The target is a DUF3806 domain-containing protein from Sphingomonas, possibly just one domain of it, and the starting design is a 79-residue helical minibinder.

Target sequence: MTIGGLMDSLDIQAQADEFVAYHQDVADVALDYSAASIAHVDALLATLHQQRTDPADVGDLVVGVASYVGEVIRRTLGGVWIDNGDAAASGSIFNPGMRVGSASIRPVDQVCKCIRNGAEDSLSAWYAALAQGAGERAEPSA

Starting design: SRHRFIYRQLLRIARKLGDKELNELGKELKKAWDKFIKDPSDDNEKELKEAIEKMFKKIAKLLGVSVEEFKGPFSMFMD

Every structure and every effect on binding here comes from a prediction model, so each is a plausible guess and none is a measurement.

The binder lies against the target mainly through its first helix. Its Arg2, Arg4, Arg8, Arg12 and Lys16 form salt bridges with the target's Asp54, Asp57, Asp60, Glu18, Asp11 and Asp8. Between these charges, binder Phe5 rests on target Gly59, Asp60, Val63 and Phe94, while binder Ile13 meets target Leu6. The binder's fourth helix covers target Ile93 and Phe94, and the loop after it reaches target Ala56. Each step makes substitutions in the binder and is compared with the parent sequence, the best design up to that point.

What happens with R2Q/I13T, both in the first helix? The pair is predicted to weaken binding. Binder Arg2 has salt bridges to target Asp54 and Asp57, whereas the uncharged Gln2 only grazes target Ala56. Thr13 still rests on target Leu6, as isoleucine does. The lost charge pairing is a likely cause, though the two substitutions cannot be separated.

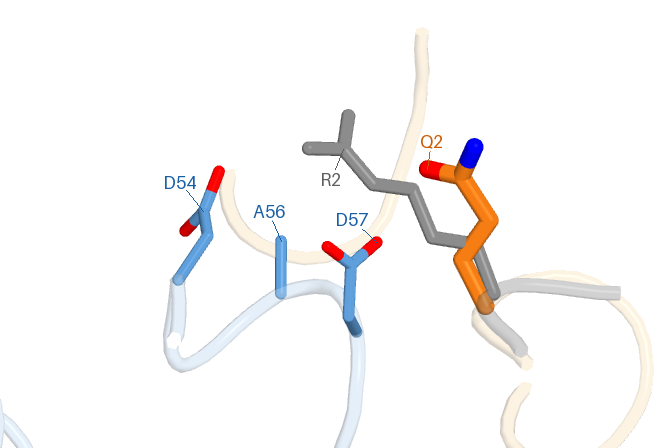
R2Q, with the old side chain in gray, the new one in orange, and target Asp54, Ala56 and Asp57 in blue. These views use one predicted model apiece and draw its polar contacts as dashes; the text follows the consensus of the predictions, so the two can differ.

How does F5S/K16H fare? It is predicted to be strongly deleterious, and the binder has no reliable placement on the target. Serine is too small to cover the patch around target Val63 and Phe94 as Phe5 does. Histidine, shorter than lysine and mostly uncharged, is poorly suited to the salt bridges with target Asp8 and Asp11. Either loss could be responsible.

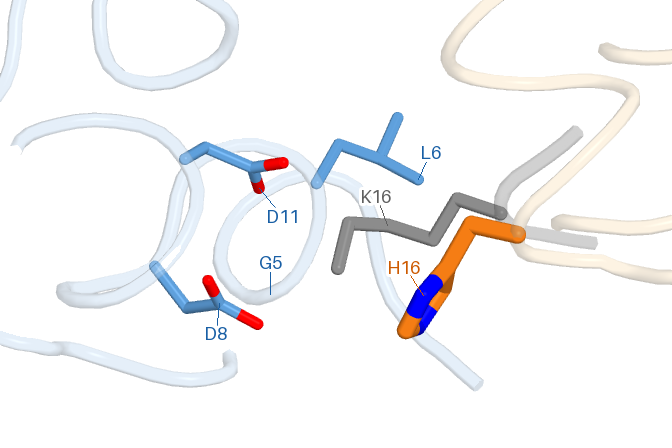
K16H laid onto the parent's pose, with target Gly5, Leu6, Asp8 and Asp11.

What about R4Q/F77W, at opposite ends of the binder? This step comes out ahead in the prediction and becomes the parent sequence. Gln4 replaces a salt bridge to target Asp60 with a hydrogen bond. In the closing loop, Trp77 keeps phenylalanine's contacts with target Ala56 and Phe94 and extends to Gly59, and elsewhere binder Gln9 gains a hydrogen bond to target Gln15. The broader ring may help, but neither substitution can claim the gain alone.

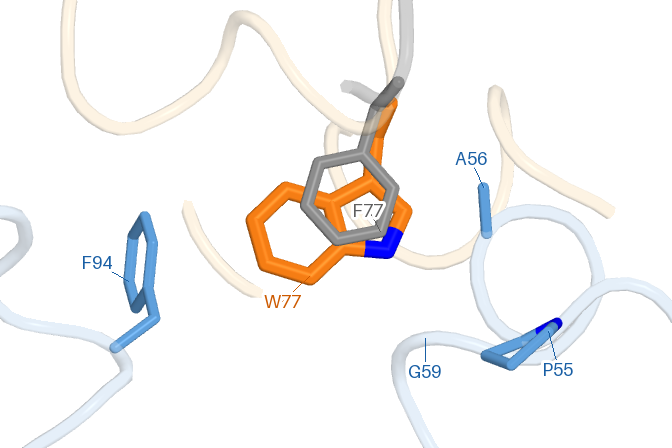
F77W beside target Pro55, Ala56, Gly59 and Phe94.

Where does R8A/W77Q leave the design? It comes out far behind in the prediction, with no dependable binding mode. Alanine cannot reproduce the salt bridges from binder Arg8 to target Glu18 and Asp60, and glutamine puts a polar group where Trp77 covers target Ala56, Gly59 and Phe94. Both could plausibly contribute.

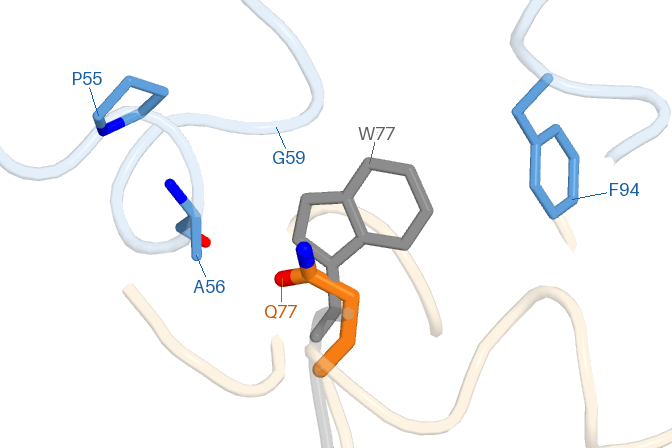
W77Q laid onto the parent's pose, with target Pro55, Ala56, Gly59 and Phe94.

What does K16N do on its own? It is predicted to weaken binding greatly, leaving the binder's position uncertain. Binder Lys16 lays its long carbon chain against target Met1 and Leu6, while its charged tip pairs with target Asp8 and Asp11. Asparagine has neither that reach nor that charge, which probably explains the result.

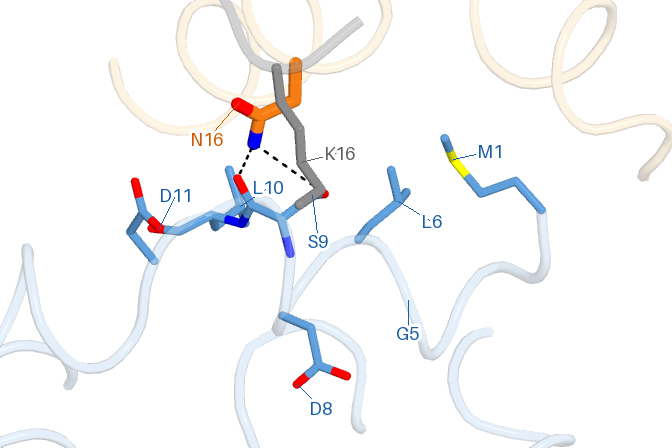
K16N among target Met1, Leu6, Asp8, Asp11 and their neighbors.

And F5Q/R8E, one helical turn apart? The prediction puts this pair far behind, without a trustworthy complex. Glutamine removes the ring that binder Phe5 sets against target Val63 and Phe94. Glutamate at position 8 would face target Glu18 and Asp60, presumably turning attraction into repulsion. How the cost divides between them is unknown.

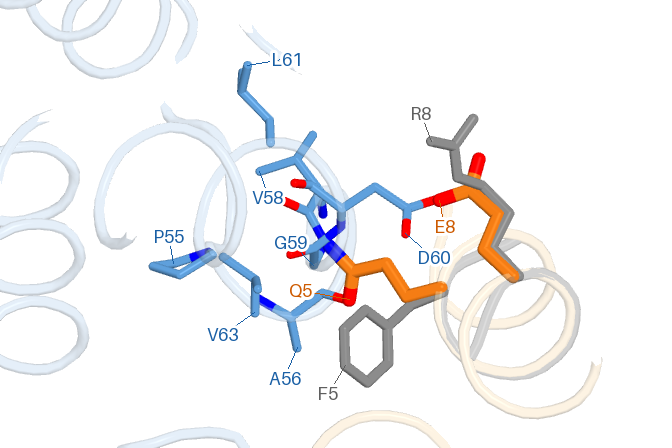
F5Q/R8E laid onto the parent's pose, with target residues including Gly59, Asp60 and Val63.

What comes of S1W/K16H? It is predicted to be highly deleterious, and no convincing pose emerges. Binder Ser1 hydrogen-bonds to target Asp57 backbone to backbone, which tryptophan could in principle also do, although its bulk might interfere. Losing the charge and reach of Lys16 may be explanation enough, given the result with asparagine.

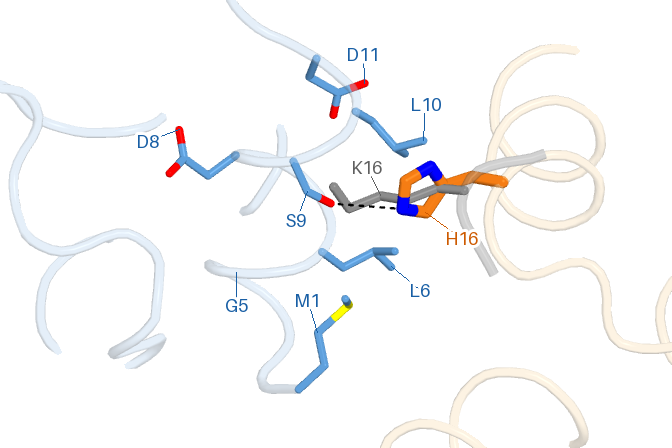
K16H near target Met1, Leu6, Asp8 and Asp11.

How does R2Q/L63M compare with the parent sequence? It is predicted to weaken binding sharply. In the binder's third helix, Met63 settles against target Thr2, Ile3 and Leu6, where leucine only brushes the surface. Gln2, however, again gives up the salt bridges to target Asp54 and Asp57, and the backbone hydrogen bond from binder Ser1 disappears too. The loosened start of the helix may outweigh the added packing, though methionine could carry a cost of its own.

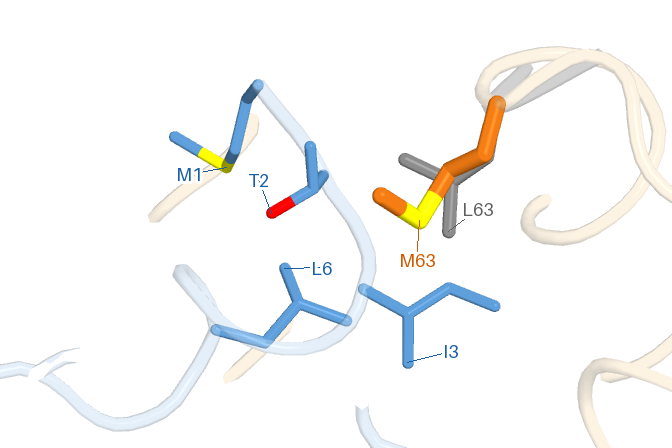
L63M beside target Met1, Thr2, Ile3 and Leu6.

What is the effect of F5Y/K16I? The design comes out far behind in the prediction and finds no settled position. Tyrosine keeps the ring of Phe5 but adds a hydroxyl that the target may not accommodate. Isoleucine could offer hydrophobic contact to target Leu6, but no charge for Asp8 and Asp11. Since losing Lys16 can be so costly alone, this step says little about tyrosine.

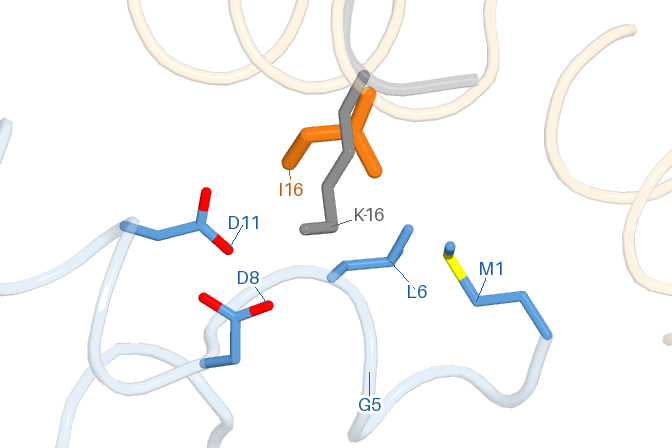
K16I laid onto the parent's pose, with target Met1, Gly5, Leu6, Asp8 and Asp11.

What does removing a single carbon with I13V do? It is predicted to be strongly deleterious. Binder Ile13 sits against target Leu6, whereas valine makes only glancing contact with Leu6 and Ile93. The hydrogen bond from binder Gln9 to target Gln15 also goes, although binder Arg12, Leu63 and Phe70 pick up contacts. A poorer fit at Leu6 may matter, but the contacts do not fully explain so large a drop, especially as threonine keeps that packing in the earlier design.

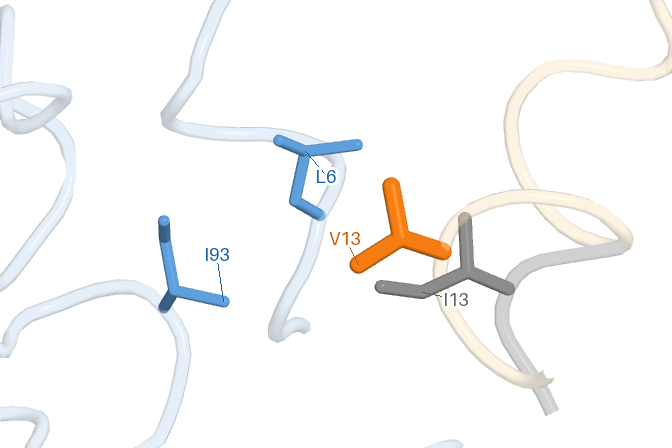
I13V with target Leu6 and Ile93.

What follows from Q9E, an amide exchanged for an acid? Binding is predicted to weaken greatly. Binder Glu9 still lies on target Phe94, but it loses glutamine's hydrogen bond to target Gln15 and brings a negative charge close to target Asp60. Because the two side chains are nearly the same shape, repulsion and the missing bond are the likely reasons.

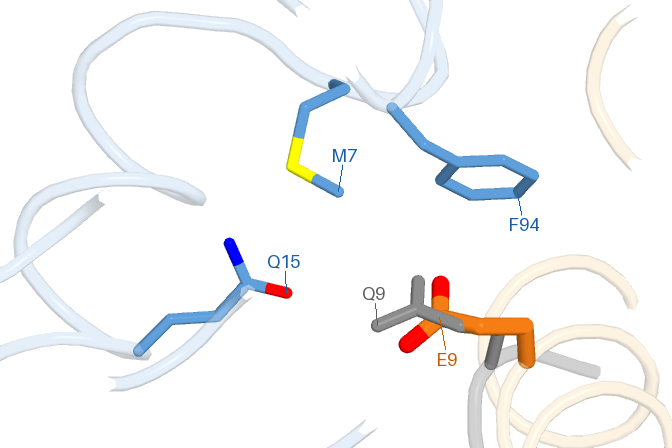
Q9E with target Met7, Gln15 and Phe94.

How does the shorter side chain of Q4S do? It is predicted to strengthen binding and is carried into the parent sequence. Binder Ser4 hydrogen-bonds to target Asp60 just as glutamine does, and binder Met76 gains contact with target Ala56. Serine may make the same bond with less flexibility to give up, though the contacts offer no clear explanation.

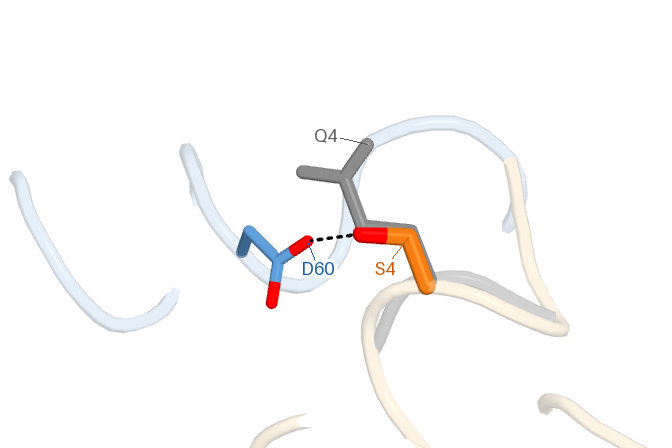
Q4S beside target Asp60.

What about P73Q, in the binder's fourth helix? This substitution is predicted to be beneficial, and the parent sequence now includes it. Pro73 simply rests on target Ile93 and Phe94. Gln73 lies against target Ile3 and Ile93, hydrogen-bonds to the backbone of Ile93, and uses its own backbone to bond with target Ser92. Proline can donate no hydrogen bonds, so glutamine probably suits the exposed polar groups of this target loop better. Binder Lys16 also gains a bond to the backbone of target Gly5.

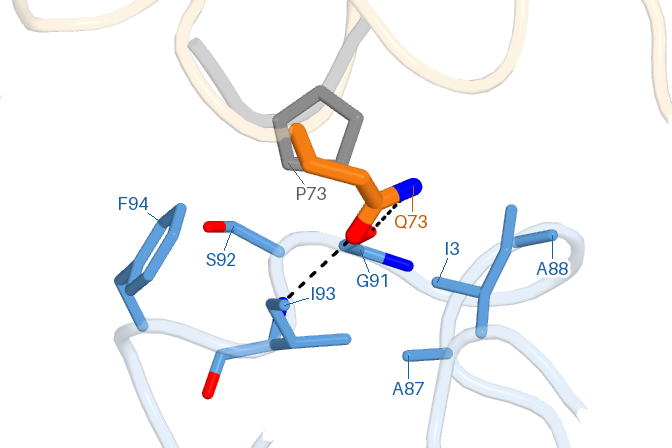
P73Q with target Ile3, Ser92, Ile93, Phe94 and nearby residues.

Where does S4E/F70Y land? It falls far behind in the prediction, with no credible pose. Glutamate would put a negative charge beside target Asp60, with which arginine, glutamine and serine all interact favorably from this position. Tyrosine adds a hydroxyl where binder Phe70 meets the hydrophobic target Leu6. Repulsion is a natural suspect, but either substitution may contribute.

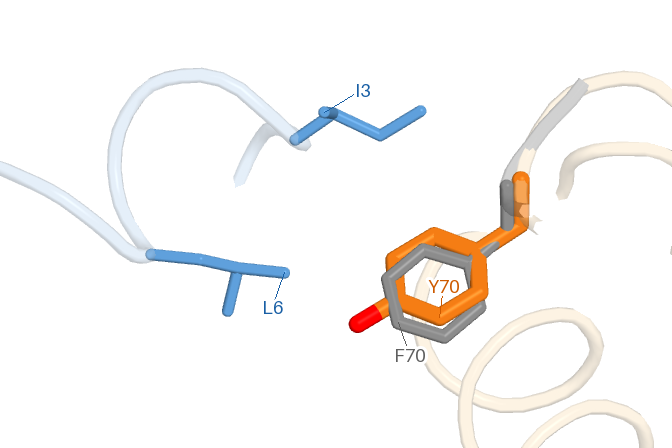
F70Y laid onto the parent's pose, with target Ile3 and Leu6.

What does K38E/W77F change? It is predicted to be neutral, and the parent sequence stays as it is. Position 38, in the binder's second helix, has no lasting contact with the target as either residue. Phe77 keeps target Ala56 and Gly59 but trades Phe94 for Val62 and Val63. Either aromatic ring seems to serve, which cautions against crediting tryptophan for the earlier gain.

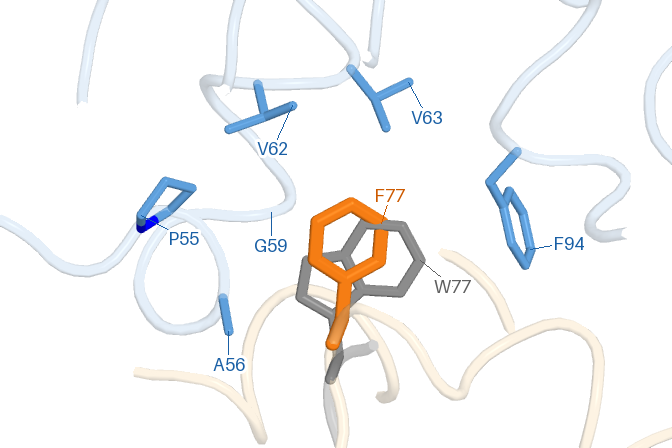
W77F among target Pro55, Ala56, Gly59, Val62, Val63 and Phe94.

How does R8E/I13N turn out? It is predicted to weaken binding severely, and the complex cannot be placed with confidence. Glutamate again replaces the arginine that pairs with target Glu18 and Asp60, while asparagine offers a polar group to target Leu6 in place of Ile13. Both look like chemical mismatches, and their shares cannot be told apart.

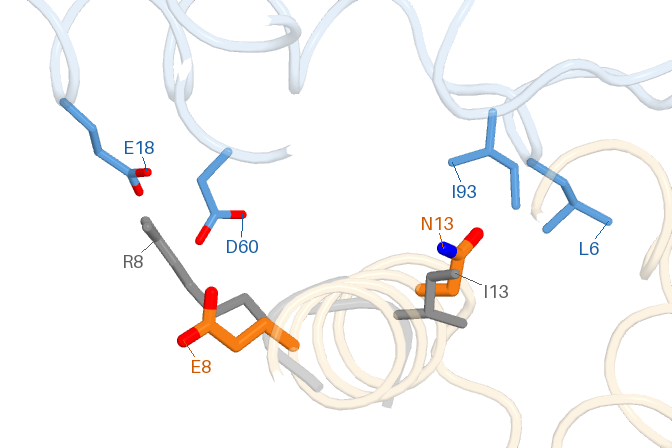
R8E/I13N with target Leu6, Glu18, Asp60 and Ile93.

And L63A/W77H? This pair is predicted to be strongly deleterious, leaving no well-defined pose. Binder Leu63 now lies against target Ile3 and Leu6, which alanine would struggle to reach. Histidine keeps a ring at position 77, but a smaller and more polar one than tryptophan or phenylalanine. Lost hydrophobic coverage at either site could account for the result.

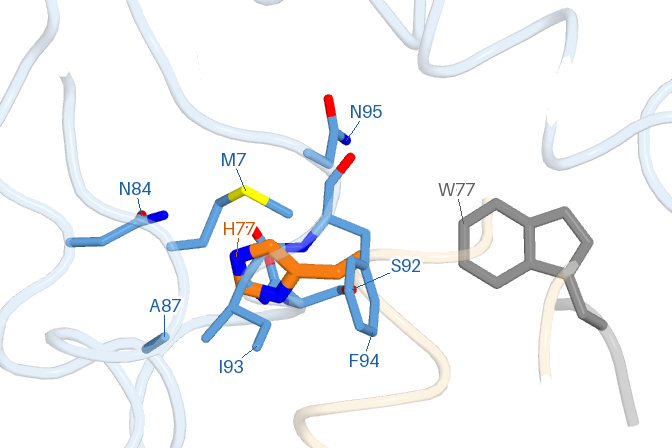
W77H laid onto the parent's pose, with target residues including Met7, Ser92, Ile93 and Phe94.

What does E69D do in the fourth helix? It is predicted to be neutral and is not kept. Binder Glu69 leans on target Ile3, which the shorter aspartate scarcely reaches. The charge is unchanged, and this bit of packing apparently matters little.

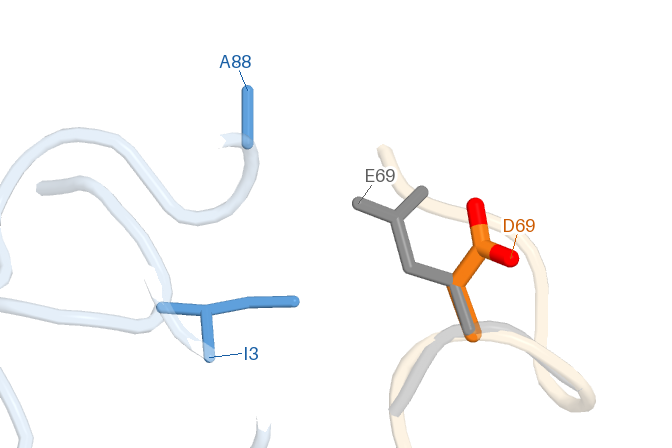
E69D near target Ile3 and Ala88.

And what of L17V, near the end of the first helix? It comes out about level in the prediction, so the parent sequence stands. Binder Leu17 covers target Met1 and Leu6, while valine only skims them. Position 17 thus seems more forgiving than position 13, although both face Leu6.

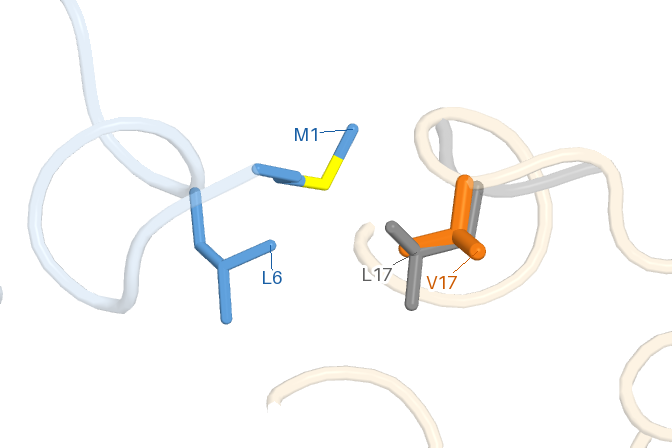
L17V beside target Met1 and Leu6.

The best design overall carries R4S/P73Q/F77W. It comes out far ahead of the starting design in the prediction, and its interface is modelled with confidence.

Final design: SRHSFIYRQLLRIARKLGDKELNELGKELKKAWDKFIKDPSDDNEKELKEAIEKMFKKIAKLLGVSVEEFKGQFSMWMD

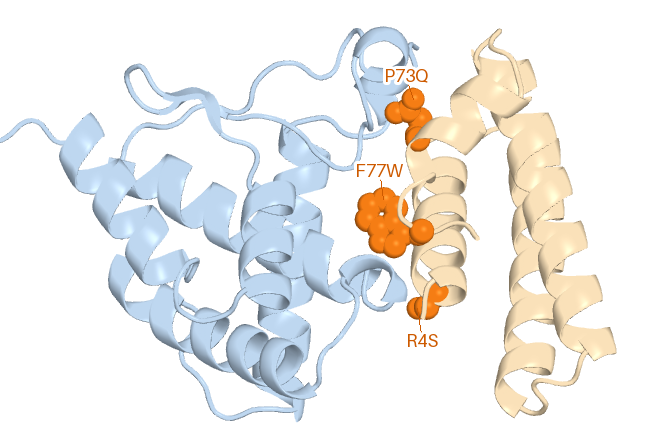
The whole final complex, with the target in pale blue, the binder in pale orange and the side chains that differ from the start as orange spheres.

So what does this target want from a binder? The predictions favor long, positively charged side chains along the first helix, facing the target's acids. The clearest case is binder Lys16, against target Asp8 and Asp11. Arg2 and Arg8 appear important too, although they change only alongside other residues, and Arg12 pairs with target Asp11 but is never varied. Small and polar suits binder position 4, where serine bonds to target Asp60, and glutamine suits both position 9 and position 73, the latter bonding to target Ser92 and Ile93.

The predictions also favor hydrophobic cover between those polar contacts, with isoleucine at binder position 13 against target Leu6. Paired substitutions suggest keeping Phe5 over target Val63 and Phe94, Leu63 against target Ile3 and Leu6, and tryptophan or phenylalanine at position 77 over target Ala56 and Gly59. Binder positions 17 and 69 tolerate slightly shorter side chains. What the predictions disfavor is negative charge near target Asp60, the loss of Lys16, and smaller or more polar residues at the central hydrophobic contacts.